# Reading a minibinder's interface with a STAS-like domain

The target is a STAS-like domain-containing protein from Bacillales, and the sequence shown may be just one domain of it. The site is a mostly helical surface with aromatic, acidic and basic side chains.

Target sequence: MDGRLLIVKDEVDSISFNRDGDVIFDLIFSAFKRNEKVIVSFEDIYAVNTSFVNSAFIELLEFFSFEEIMKNLKFINSTKQINSTIIKRFKTEVAEKEKLQTT

Starting minibinder, 85 residues: SKLAEFNFNRNLDDPEELRQFIEEGVDVLLEEFPRIKLTEEQKRELIEFGIRMARKYGVRVRNPEELLVYFSQLYREWRRWRAAQ

The predicted pose of the binder on its target:
């Protein structure tokens, strides 16, 4: 598996608040600026809320293209709920940013 | 690049040097991340926000990686502050 392993449960005390997502975001952001891929593990985490997903991952779209994010960010040890939440939020946000760019 | 030209050797307790630090850091951010689009008014607002946050919480930036992380955090907090107005 190519990339830096980031185990969410080891980096944060809780996944329910924006602050915990900001810890994850900063680790991903730093790795991307070093041209490193990131593998995020949700070991022992079975659900996340949209607030965490937004701050940890979706806000990367402020700095990097969706293509760059998809190329360099992977998830392992995830659940259907976590995957669905992440995918839904990314699709919604990409569509919103594309709409603003074309108008 | 503005990142390469950034002056890390400032006395941030001096209000003028702090302002220069924030202004140059915002310029680095905008050059490094072209996806960020700000009007001149928004850029001024971000700079003033940055000065307030730096005075309240302090600043520890010693190298280019820390600079980019700090100003990405500043930008995100500014966006959140604006949304809450």

The target offers the rings of Phe25, Phe29, Phe63 and Phe64, the negative charges of Asp22, Asp26, Glu59 and Glu62, and the positive charges of Lys33 and Arg34. The binder meets them with helix 3, the end of helix 1 and the adjoining loop.

Nothing here is measured: the structures and all effects on binding are computed predictions. Each candidate carries one mutation and is compared with the current lead, the best design so far.

## Helix 3 and the loop after helix 1

Q: What happens when the binder's Val69, in helix 3, is mutated to Leu?

A: Predicted affinity rises, and this candidate becomes the current lead. Valine rests against the target's Phe29, while leucine keeps that contact and also reaches Asp26. The longer side chain probably fills the space between the helices better.

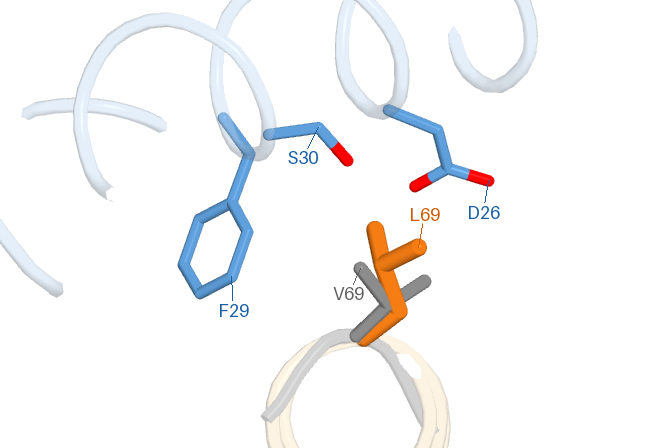
Val69 to Leu, with the old side chain in gray, the new one in orange and the target's Asp26, Phe29 and Ser30 in blue. Dashes in these pictures mark polar contacts in a single prediction; some don't hold up in repeat predictions, and the text doesn't count them.

Q: In the binder's loop, how does Arg35 to Phe fare?

A: It ranks lower than the current lead. Arginine hydrogen-bonds to the backbone of the target's Leu61 and Phe64 and leans on Phe64. Phenylalanine lies against Phe64 and Ser65, but its rigid ring apparently fails to make up for the lost bonds.

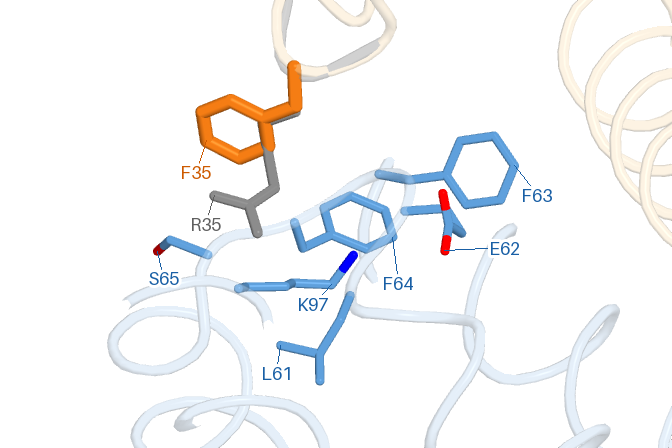
Arg35 to Phe, beside the target's Leu61, Phe64 and Ser65.

Q: What about Arg80 to Asn, near the end of the binder's helix 3?

A: The predicted loss is large. Arginine forms salt bridges with the target's Asp22 and Glu59, whereas the short, neutral asparagine only grazes Arg19. The effect spreads: binder Arg76 loses its bonds to target Glu59 and the Ser55 backbone, and binder Leu69 comes off Phe29. A new hydrogen bond from binder Tyr75 to target Glu62 does not appear to compensate.

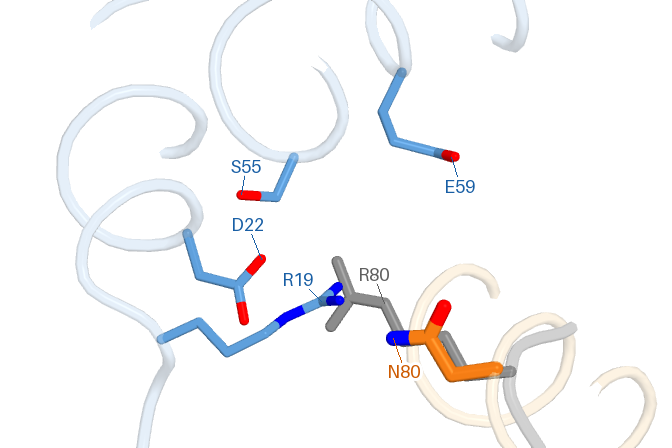
Arg80 to Asn, with the target's Arg19, Asp22, Ser55 and Glu59.

Q: How does Ser72 to Asn, midway along the same helix, compare?

A: It scores far below the current lead. Either residue sits against the target's Phe29 and Phe63, so the contacts do not explain the drop. One possibility is that a larger polar amide is hard to accommodate beside those rings.

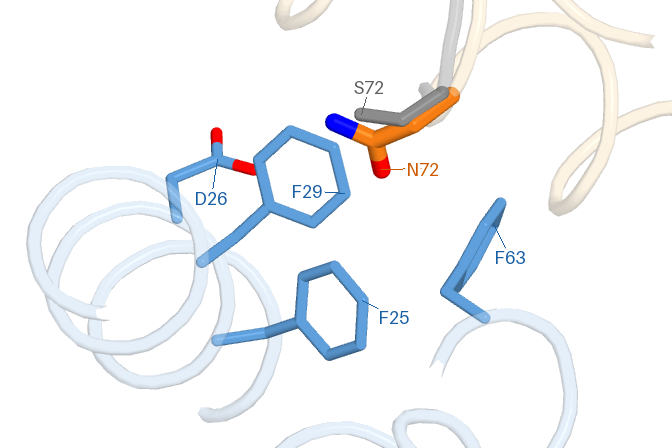
Ser72 to Asn, among the target's Phe25, Asp26, Phe29 and Phe63.

Q: What follows from mutating the binder's Arg76 to Phe?

A: Predicted affinity falls sharply. Arginine pairs with the target's Asp22, Asp26 and Glu59, lies against Phe25 and Phe63, and hydrogen-bonds to the Ser55 backbone. A phenyl ring could suit the aromatic neighbors but offers the acids no charge. The candidate has no reliably modelled position on the target, so its contacts are unknown.

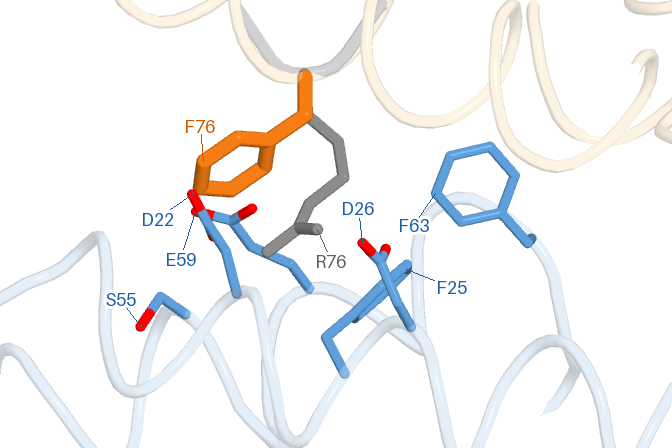
Arg76 to Phe, laid onto the earlier design's pose, with the target's Asp22, Phe25, Asp26, Glu59 and Phe63.

Q: One helical turn along, what does Arg79 to Leu do?

A: The ranking is essentially unchanged, and the current lead keeps Arg79. A salt bridge with the target's Glu62 gives way to packing against that residue, and binder Arg35 gains contact with target Phe63. Either the bridge contributes little or the new packing offsets its loss.

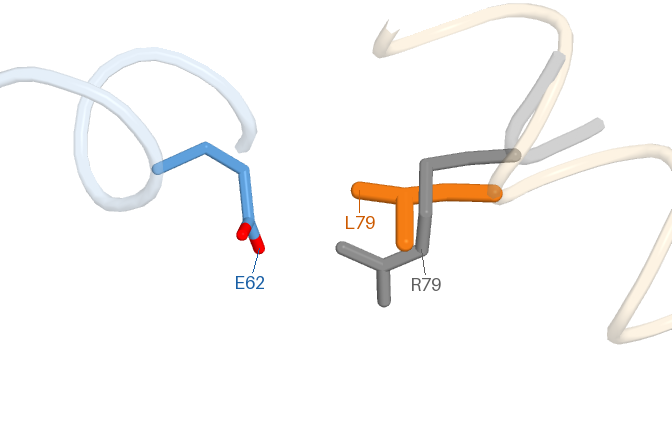
Arg79 to Leu, next to the target's Glu62.

Q: Where does the binder's Arg80 to Gln rank?

A: Far lower than the current lead. Glutamine is longer than asparagine, yet it finds no lasting partner on the target, and the bridges to Asp22 and Glu59 vanish. Binder Arg79 adds packing on target Glu62, to little apparent benefit. Together, the amide candidates suggest that position 80 needs positive charge, long reach or both.

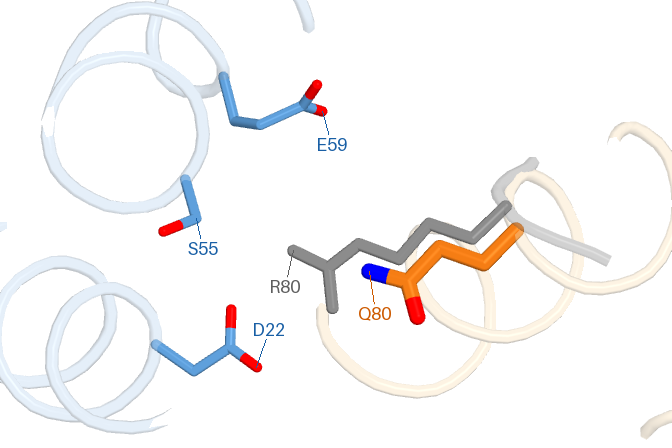
Arg80 to Gln, with the target's Asp22, Ser55 and Glu59.

## The target's Arg34, its loop and its acidic patch

Q: What is the effect of shortening the binder's Glu65 to Asp?

A: The candidate scores about level with the current lead, so Glu65 stays. Aspartate preserves the salt bridge with the target's Arg34, which seems to accept an acid of either length.

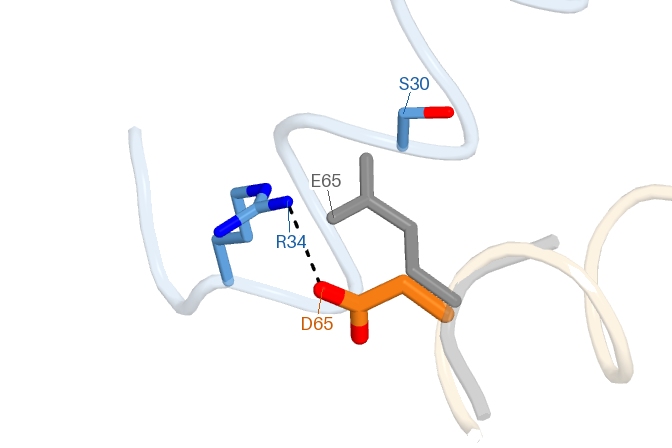
Glu65 to Asp, near the target's Ser30 and Arg34.

Q: Back in the binder's loop, what comes of Arg35 to Met?

A: Predicted affinity holds roughly steady, and Arg35 is retained. Methionine gives up the backbone hydrogen bonds to the target's Leu61 and Phe64 but lies along Glu62, Phe63 and Phe64. Those bonds therefore look replaceable, perhaps because a flexible chain can settle onto this surface in a way that phenylalanine cannot.

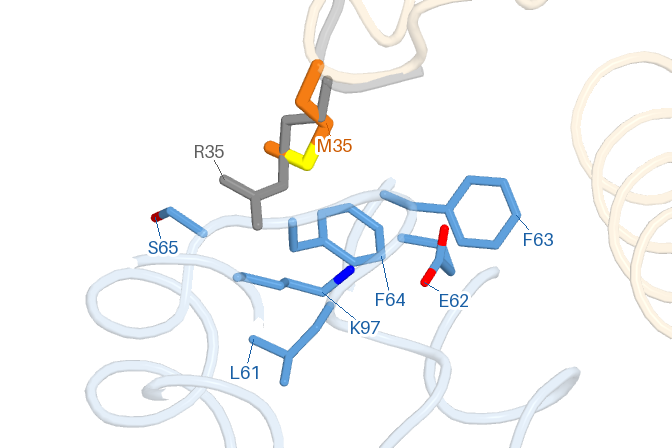
Arg35 to Met, beside the target's Leu61, Glu62, Phe63 and Phe64.

Q: How does the binder respond to Arg76 to Leu?

A: With a large predicted loss. No trustworthy bound arrangement emerges. Leucine might mimic the hydrocarbon stem of arginine, but it has no way to pair with the target's Asp22, Asp26 and Glu59.

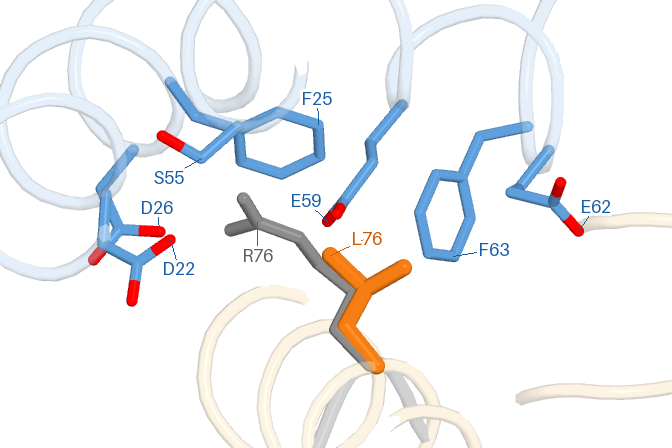
Arg76 to Leu, placed on the earlier design's pose, with the target's Asp22, Phe25, Asp26, Glu59 and Phe63.

Q: And Arg76 to His, which puts a polar ring there?

A: This candidate ranks far lower, and its placement on the target is uncertain. Histidine can form hydrogen bonds, but it is shorter than arginine and mostly uncharged at neutral pH, so it probably cannot satisfy the clustered acids.

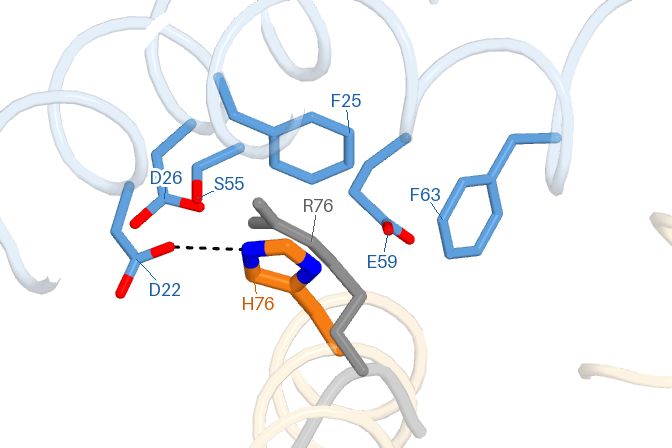
Arg76 to His, with the target's Asp22, Asp26, Ser55 and Glu59.

Q: What does the binder's Glu65 to His bring?

A: Predicted affinity falls. The salt bridge with the target's Arg34 dwindles to a glancing contact. Since aspartate is tolerated here, negative charge appears to be the useful property.

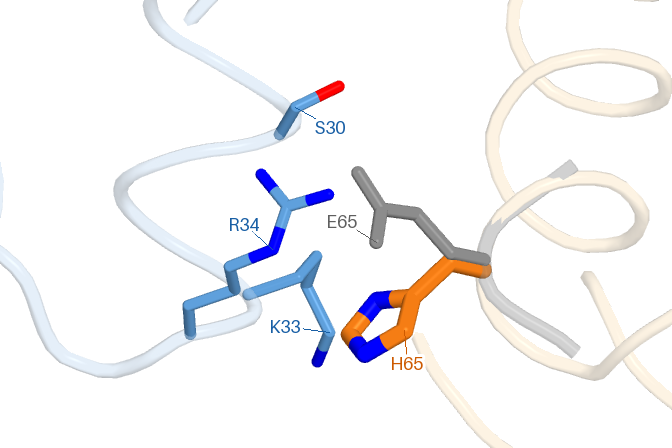
Glu65 to His, near the target's Ser30, Lys33 and Arg34.

Q: Tyrosine combines a ring with a hydroxyl, so how does the binder's Arg76 to Tyr score?

A: Far below the current lead, with no dependable model of the complex. A neutral hydroxyl is presumably a poor substitute for arginine's broad, charged tip among the target's Asp22, Asp26 and Glu59.

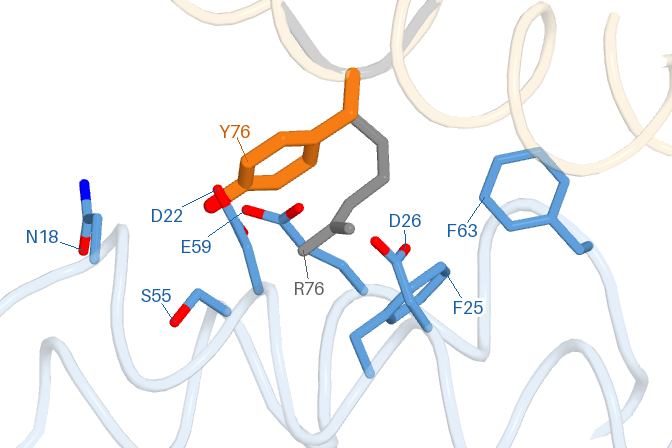
Arg76 to Tyr, overlaid on the earlier design's pose, with the target's Asp22, Phe25, Asp26, Glu59 and Phe63.

## Along the target helix from Asp22 to Lys33

Q: What happens with Leu69 to Ile, a binder mutation that changes shape but not size?

A: The candidate ranks lower, so Leu69 remains. Leucine touches the target's Asp26 and Phe29, while isoleucine keeps only Asp26. Like the original valine, isoleucine branches close to the backbone, which may fit this helical position less well.

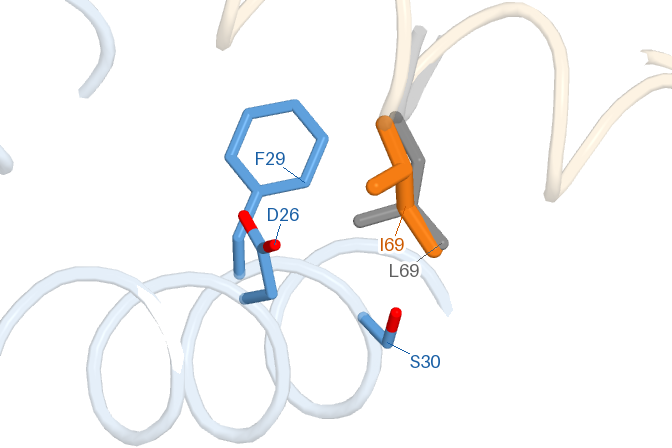
Leu69 to Ile, with the target's Asp26, Phe29 and Ser30.

Q: At the end of the binder's helix 1, what does Glu32 to Arg do?

A: It gives a predicted loss. Glutamate nestles against the target's Lys33 and forms a salt bridge with it, but arginine hardly makes contact. Replacing an attractive pair with like charges is the likely cause.

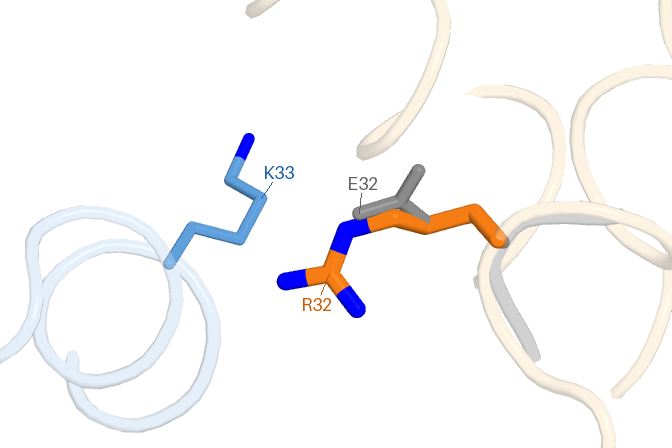
Glu32 to Arg, beside the target's Lys33.

Q: How does the binder's Ser72 to Thr turn out?

A: It scores below the current lead, though the drop is smaller than with asparagine. Contact with the target's Phe29 and Phe63 persists, but binder Arg76 loses its salt bridge to target Asp26. Space here may be so tight that an added methyl group disturbs the nearby arginine.

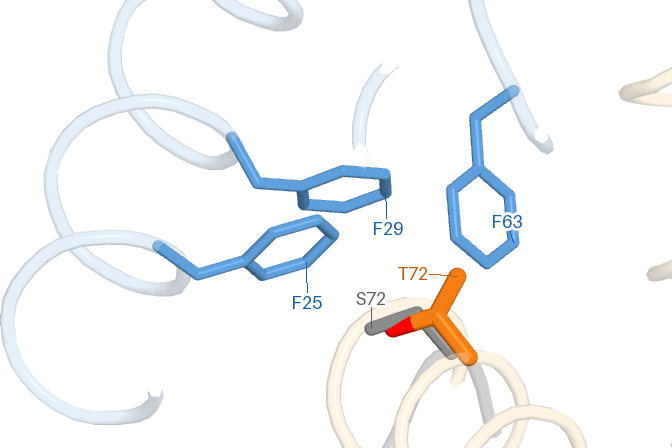
Ser72 to Thr, among the target's Phe25, Phe29 and Phe63.

Q: What is the result of Leu68 to Trp in the binder's helix 3?

A: A predicted gain, and Trp68 joins Leu69 in the current lead. Leucine contacts the target's Phe29 and Lys33, and tryptophan only Lys33. Binder Phe33 also leaves target Lys33, and binder Leu69 leaves Phe29. These losses do not explain an improvement, although the broad indole ring may be a better surface for the lysine to lie against.

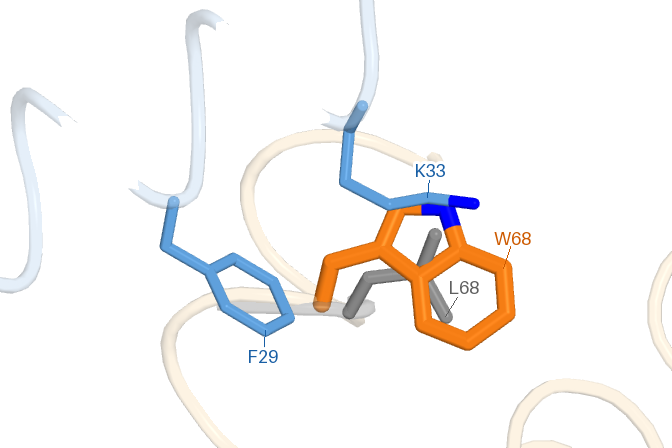
Leu68 to Trp, with the target's Phe29 and Lys33.

Q: On the same helix, how does Gln73 to Arg compare?

A: It scores above the current lead and takes its place. Glutamine, which initially hydrogen-bonds to the target's Asp26, bonds to Asp22 in the Trp68 design. Arginine packs against Asp22 and forms salt bridges with Asp22 and Asp26, while binder Arg76 gains packing on target Glu59. The acidic patch seems to have room for more positive charge.

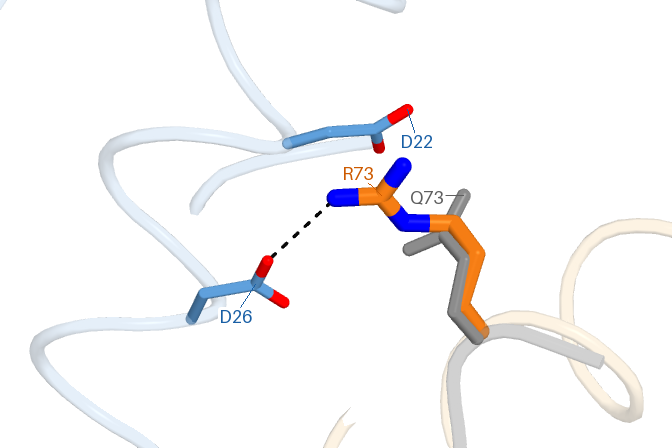
Gln73 to Arg, facing the target's Asp22 and Asp26.

## The whole interface

The best design combines Val69 to Leu, Leu68 to Trp and Gln73 to Arg. It ranks far higher than the starting design, and its interface is predicted with confidence.

Final sequence: SKLAEFNFNRNLDDPEELRQFIEEGVDVLLEEFPRIKLTEEQKRELIEFGIRMARKYGVRVRNPEELWLYFSRLYREWRRWRAAQ

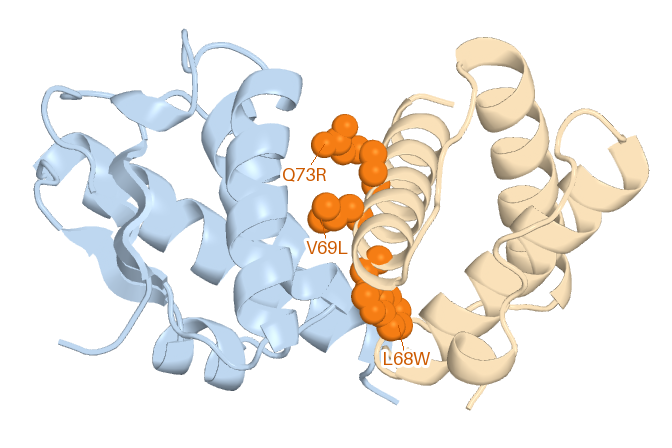
The final complex, with the target in pale blue, the binder in pale orange and the side chains that differ from the start as orange spheres.

Above all, the predictions favor long, positively charged side chains facing the target's Asp22, Asp26 and Glu59. Binder Arg76 and Arg80 appear to carry the interface, since every replacement tried at either brings a large predicted loss, and Arg73 adds to them. Arg79, which pairs with target Glu62, can give way to leucine with little change.

Around the target's Phe29 and Lys33, size and shape seem to decide. The predictions prefer a small serine at binder position 72, leucine over valine or isoleucine at 69, and tryptophan over leucine at 68. They also favor acids at binder positions 32 and 65, opposite the target's Lys33 and Arg34, and a long, flexible residue such as arginine or methionine at 35.

The changes to avoid in the binder, on these predictions, are neutral replacements for Arg76 or Arg80, extra bulk at 72, phenylalanine at 35, a reversed charge at 32 and loss of the acid at 65.